# Side-chain changes in a minibinder against folylpolyglutamate synthase/dihydrofolate synthase

The starting design was a helical minibinder of 77 residues, modelled against bifunctional folylpolyglutamate synthase/dihydrofolate synthase from Betaproteobacteria.

Starting design: EKIKDFFSKLLKDKEFDLEKLIKFLEENKDSFPDDKKEIYKDLLAELKDNQKTKEKDKQTLKEAIKLVIFIVQKKNQ

Target, possibly one domain of the enzyme: MAKLYTLDAWLTHLESAHPIGIDMGFTRIGQVKAALGLEFACPVITVGGTNGKGSTCAILEMILLAAGHAVGCYTSPHLLAFNERARVNGETVADDALLPHFEAVEAARTSLPEPVSLTYFEFTTLAILHLFASRGLDAVILEVGLGGRLDAVNIIDTDCAIVTSIDIDHTEYLGDTREQIAFEKAGIFRPGKPAICGDP

Structure prediction before any mutation:
């Protein structure tokens, strides 16, 4: 594949690359995570829920910044520009800061004995996570994009999981009942790690 | 430094609530470094907006703040 020199070129490529086979679970993304050597030395906070994820992430981010910590914050979706998804110390990352991490994810997925396909969301999530892992941060806050259990951010075993609320949402993907939706959102919890749930 | 001391004491205050955090930020807003002024202004605005939500949502945010501060401070020791 020809080298891609801009963020827009990468995003266009990823949108046009459409692996039809959706893998059930984390096998594909987990292989690429391992090939990247992607690990966090700092606490990771994962925020899910039906409503209030974004505001909760913003408040937590700003409190930690106010307390003098270096913070990465991953949000979704973006409004105007992809860069909005990734903040380091309260500032959106520049295109040039992201490009090496897009390249690292591409190299990692093709370095495997059988190259692994990734969806747009899987690829871009790994790239942003790889960027955060490179920055010596004191904390990383990850907003769940859809559901929880199978969301790409959940490949990272969180140190603290927060589910802000559980209500009927995304029924085509998450199920028709609060119980089915709760199961998906609770998938970010880890045994022995602190968790907060804003609903029953 | 003064802000770090406040957050360290937050974990020890059994009667902590978001109104105490809001009051602290309001009382100290003129002492914030110029390069951090906008962050503190935005935080204060977001916390005040949260005060307009249901009691369960306010309680959830309160618990999240306490837990996250504890975890981050413990890891940095």
């Amino acid at each position: 594949m020809a080298k891609l020199y801009t963020l827009d070129a990468w995003l266009t490529h990823l949108e046009s690359a459409h692996p039809i086979g959706i893998d059930m679970g984390f096998t594909r993304i987990g292989q690429v995570k391992a090939a990247l050597g992607l690990e966090f030395a700092c606490p990771v906070i994962t925020v899910g829920g039906t409503n209030g994820k974004g505001s909760t992430c913003a408040i937590l981010e700003m409190i930690l910044l106010a307390a003098g910590h270096a913070v990465g914050c991953y949000t979704s979706p973006h409004l105007l520009a992809f860069n909005e998804r990734a903040r380091v110390n309260g500032e959106t990352v520049a295109d040039d800061a992201l490009l090496p991490h897009f390249e690292a994810v591409e190299a990692a997925r093709t370095s495997l004995p059988e190259p692994v396909s990734l969806t747009y969301f899987e690829f871009t999530t790994l790239a942003i996570l790889h960027l955060f892992a490179s920055r010596g941060l004191d904390a990383v806050i990850l907003e769940v994009g859809l559901g929880g259990r199978l969301d790409a951010v959940n490949i990272i075993d969180t140190d603290c999981a927060i589910v802000t609320s559980i209500d009927i949402d995304h029924t085509e993907y998450l199920g028709d009942t609060r119980e089915q939706i709760a199961f998906e959102k609770a998938g970010i919890f880890r045994p022995g790690k602190p968790a907060i749930c804003g609903d029953p | 430094e003064k802000i770090k001391d406040f957050f360290s004491k937050l974990l020890k205050d059994k009667e902590f609530d978001l109104e105490k955090l809001i009051k602290f930020l309001e009382e100290n807003k003129d002492s914030f470094p110029d390069d951090k002024k906008e962050i503190y202004k935005d935080l204060l605005a977001e916390l005040k907006d949260n005060q307009k939500t249901k009691e369960k949502d306010k309680q959830t945010l309160k618990e999240a703040i306490k837990l996250v501060i504890f975890i981050v401070q413990k890891k940095n020791q």

All structures and effects on binding described here were computed, not measured.

Binder helix 3 lay along the target helix bearing I59, M62, I63 and A66, which binder F7 also reached from helix 1. Helix 4 bridged that helix and target strand residues I45, C160, I162 and I196, while binder K56 formed a salt bridge with target D199. Each candidate was built from the running best and compared with it.

## I39T + L47V

Binder I39 rested on target M62 and L65, and binder L47 on target I59. The candidate was predicted to destabilize the complex and was dropped. Threonine kept only target M62, and valine scarcely reached target I59. Putting a polar side chain against a nonpolar patch may have been the cost.

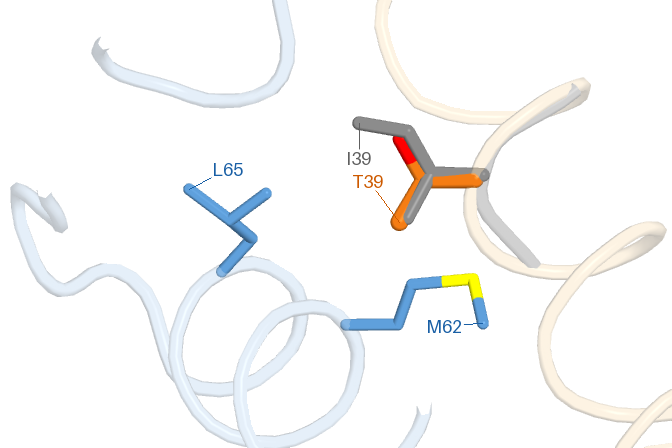
I39T beside target M62 and L65, with the old side chain gray, the new one orange and target residues blue. Only one of the repeated predictions is pictured each time, with dashes for its possible hydrogen bonds; some don't hold up in repeat predictions, and the text doesn't count them.

## L47M + L67M

Binder L47 met target I59, while binder L67 covered target C160, P194 and I196. Predicted stability was essentially unchanged, so the starting design stayed. The methionines kept these contacts except target C160, suggesting that flexible nonpolar side chains could stand in for leucine.

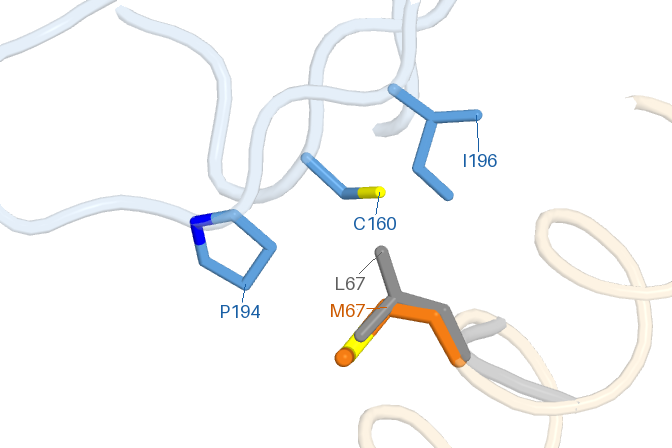
L67M with target C160, P194 and I196.

## I39F + Q73T

Binder I39 lay against target M62 and L65, and binder Q73 grazed target H69. The pair was predicted to be neutral and was not kept. Phenylalanine added target A66 and threonine still grazed target H69, but binder L43 lost target I59. Gains and losses may have cancelled.

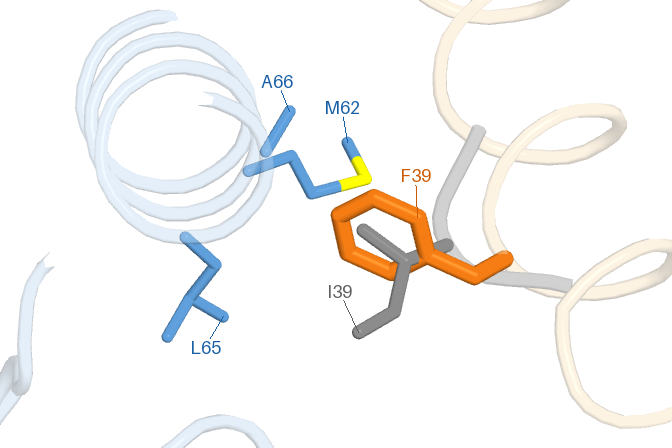
I39F with target M62, L65 and A66.

## T60S + V68L

Binder T60 touched target G198, and binder V68 nestled among target I45, L60 and L64. A large destabilization was predicted, and both changes were discarded. Serine made only glancing contacts, leucine lost target I45, and neighbouring binder I69 and V72 lost packing too. The longer leucine may have wedged helix 4 away, although serine could share the blame.

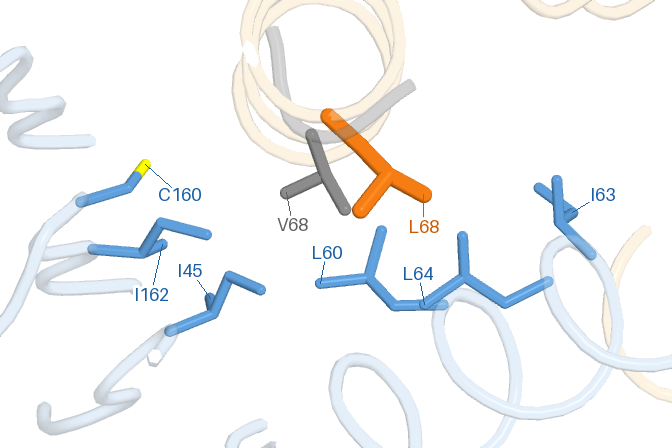
V68L among target I45, L60, I63, L64, C160 and I162.

## K4R + N76D

Binder K4 skimmed target A67 and G68, as binder N76 did target H69 and D138. The complex was predicted to be about as stable as before, and the running best stood. Arginine hydrogen-bonded to the backbone of target A67, aspartate brushed only target H69, and binder F7 lost target A66. The new bond at the rim apparently brought no net gain.

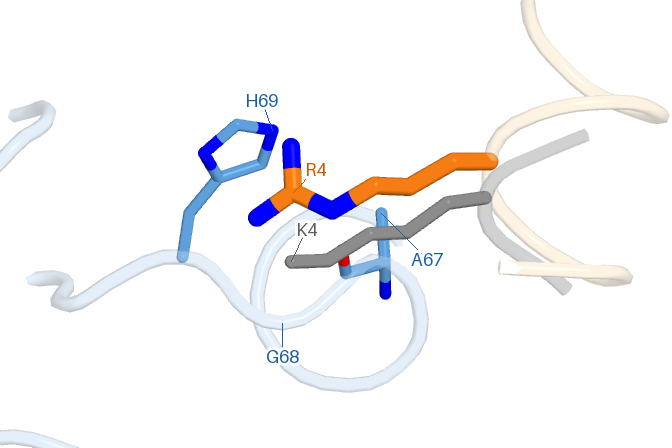
K4R near target A67, G68 and H69.

## K36Q + L67V

Binder K36, in a loop, lightly touched target L65, and binder L67 sat on target C160, P194 and I196. Neither stabilization nor destabilization was predicted, and the changes were left behind. Glutamine grazed target L65 and A66, while valine gave up target C160. Binder E63 gained target I196, perhaps offsetting this and the packing lost by binder F7 and I71.

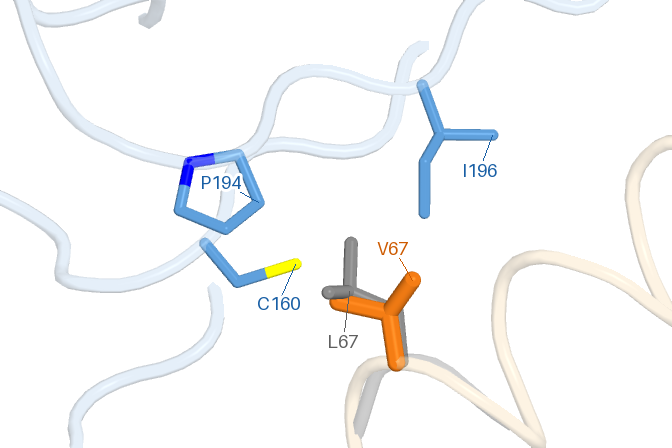
L67V with target C160, P194 and I196.

## K56E + L61F

Binder K56 paired with target D199, and binder L61 leaned on target I59. Together the changes were predicted to destabilize the complex strongly, and they were rejected. Glutamate found no steady partner, while phenylalanine touched target T56 and I59. Repulsion from target D199, crowding by the ring, or both could account for this.

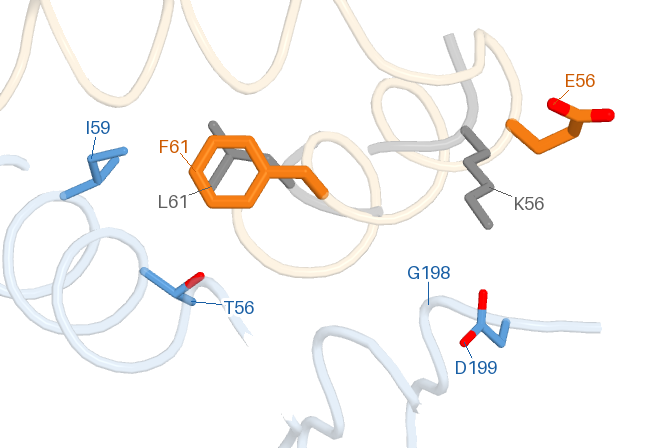
K56E + L61F with target T56, I59, G198 and D199.

## L47V + K56S

Binder L47 contacted target I59, and binder K56 held the salt bridge to target D199. This candidate was predicted to stabilize the complex and became the running best. Valine retained target I59, and serine had no lasting target contact. The salt bridge therefore seemed dispensable, but the contacts did not explain the gain.

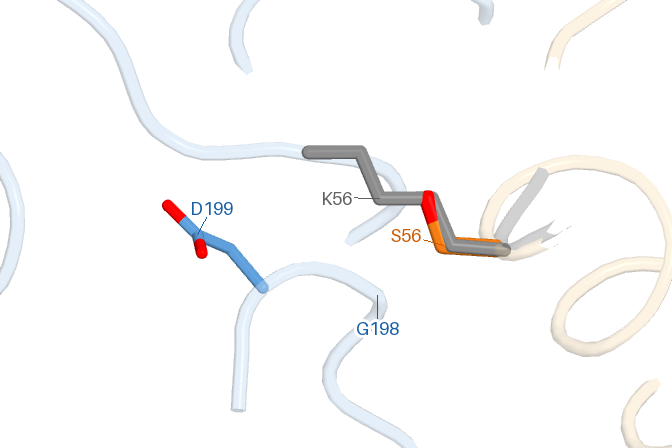
K56S near target G198 and D199.

## N50A + K75A

Binder N50 had no steady target contact, and binder K75 rested on target P43. Further stabilization was predicted, so both changes joined L47V + K56S in the running best. Binder A50 just reached target I59, and binder A75 kept target P43, though binder V72 lost it. Alanine favors helices, which may have steadied helices 3 and 4; neither change was tested alone.

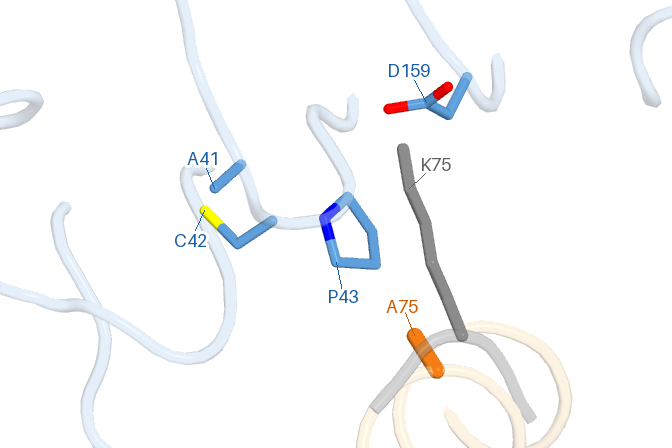
K75A with target A41, C42, P43 and D159.

## V47W + E63L

Binder V47 sat against target I59, and binder E63 brushed target I196. The prediction was a severely destabilized complex, and the candidate was set aside. It could not be placed reliably on the target, leaving its contacts unknown. Tryptophan may have been too bulky for a site that had accommodated leucine, methionine and valine.

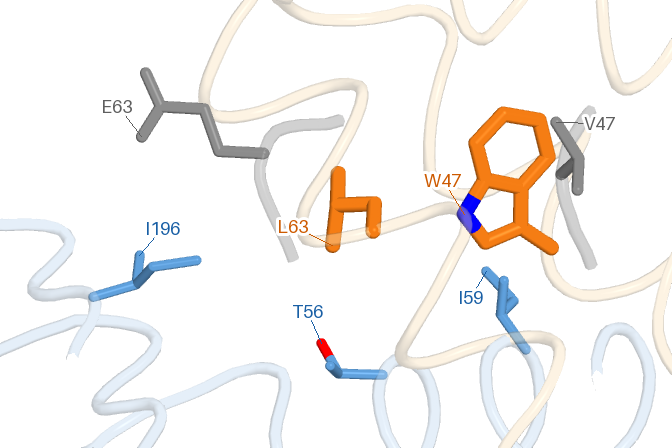
V47W + E63L laid onto the earlier design's pose, with target T56, I59 and I196.

## L21Y + L67T

Binder L21, in helix 2, scarcely reached target I63, while binder L67 covered target C160, P194 and I196. These changes were predicted to destabilize the complex greatly and were not retained. Tyrosine settled on target I63, threonine lost target C160, and binder Y40 lost its packing on target A66. Neutral candidates had also lost target C160, so threonine's polarity or tyrosine's bulk was a likelier cause.

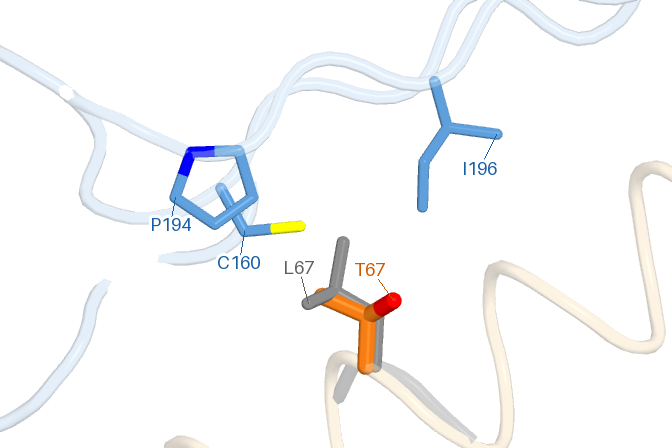
L67T with target C160, P194 and I196.

## I39T + Q73V

Binder I39 spanned target M62 and L65, whereas binder Q73 now had no steady partner. Destabilization was predicted, leaving the running best in place. Valine grazed target H69, and threonine again lost target L65. That both candidates containing I39T fared worse suggested that this patch preferred a nonpolar side chain.

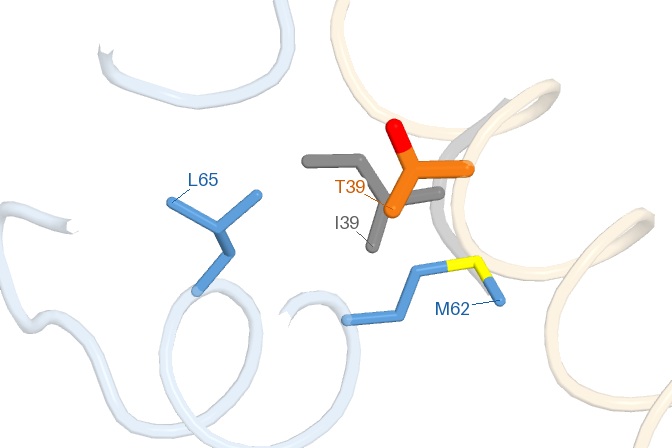
I39T with target M62 and L65.

## K36I + I65M

In the running best, binder K36 hydrogen-bonded to the backbone of target L65, and binder I65 pressed on target I59 and I63. The pair was predicted to destabilize the complex sharply and was dropped. No dependable binding arrangement emerged. Isoleucine's side chain cannot form that hydrogen bond, and methionine may have fitted the interface centre poorly, but both explanations remained conjecture.

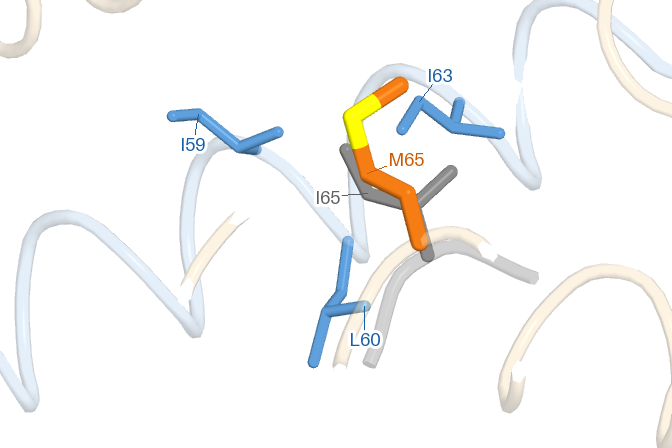
I65M with target I59, L60 and I63.

## L43A + E46Y

Binder L43 lay across target I59, M62 and I63, and binder E46 along target I59 and M62. Predicted stability fell steeply, and neither change was kept. Alanine reached only target M62, tyrosine met target A58 and I59, and binder I39 lost target M62. Shortening leucine probably left a hydrophobic gap that tyrosine did not fill.

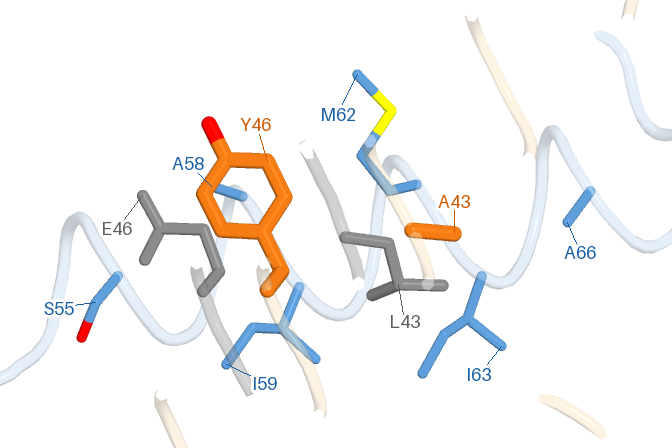
L43A + E46Y with target S55, A58, I59, M62, I63 and A66.

## K36R + L61F

Binder K36 bonded to the backbone of target L65, and binder L61 touched target I59. The candidate was predicted to destabilize the complex and was not adopted. Arginine lost the hydrogen bond. Phenylalanine spread over target S55, T56 and I59, but binder V47, A64 and I65 each lost packing, suggesting that the ring displaced its neighbours.

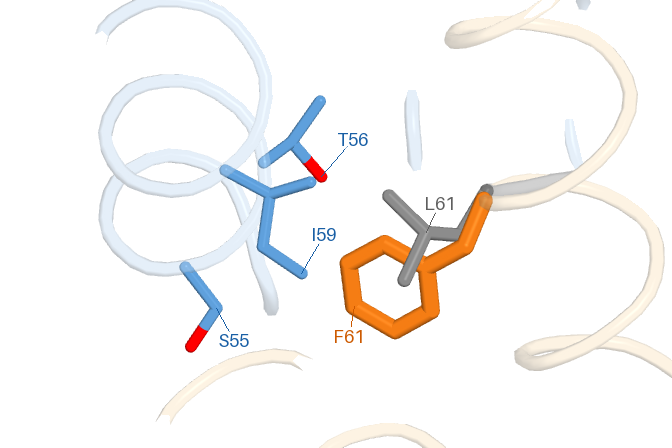
L61F with target S55, T56 and I59.

## L47V + N50A + K56S + K75A

The best design overall carried these changes and was predicted, with a confidently modelled interface, to form a far more stable complex than the starting design.

Final design: EKIKDFFSKLLKDKEFDLEKLIKFLEENKDSFPDDKKEIYKDLLAEVKDAQKTKESDKQTLKEAIKLVIFIVQKANQ

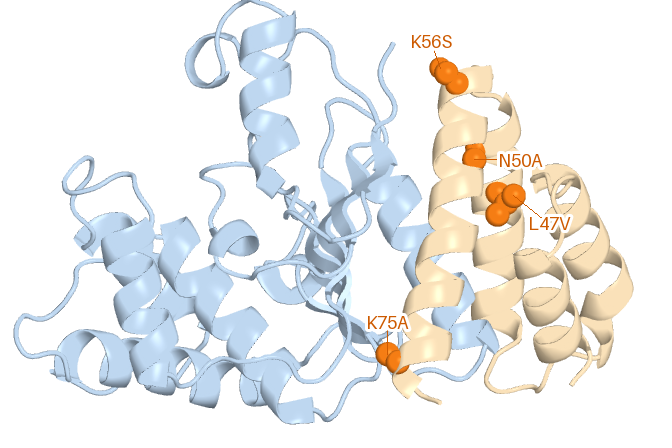
The final complex, with the target pale blue, the binder pale orange and side chains differing from the start as orange spheres.

For this target, the predictions favored a closely fitted nonpolar face. Binder F7, I39, L43, V47, L61, I65 and I69 covered the target helix from I59 to A67, with binder K36 and Y40 hydrogen-bonding to its backbone. Binder A64, L67, V68, I71 and V72 extended that face over the target's strands.

The preferred side chains were mostly aliphatic: leucine at binder positions 43 and 61, isoleucine at 65, and valine at 47 and 68. Binder position 39 also tolerated phenylalanine, and 67 methionine or valine. At the edges, the predictions favored small residues, alanine at binder 50 and 75 and serine at 56, and did not require a salt bridge to target D199.

Although paired changes left individual effects uncertain, the predictions argued against threonine at binder 39 or 67, a negative charge at 56, shortening L43, losing the hydrogen bond from K36, tryptophan at 47, and extra bulk at 61 or 68.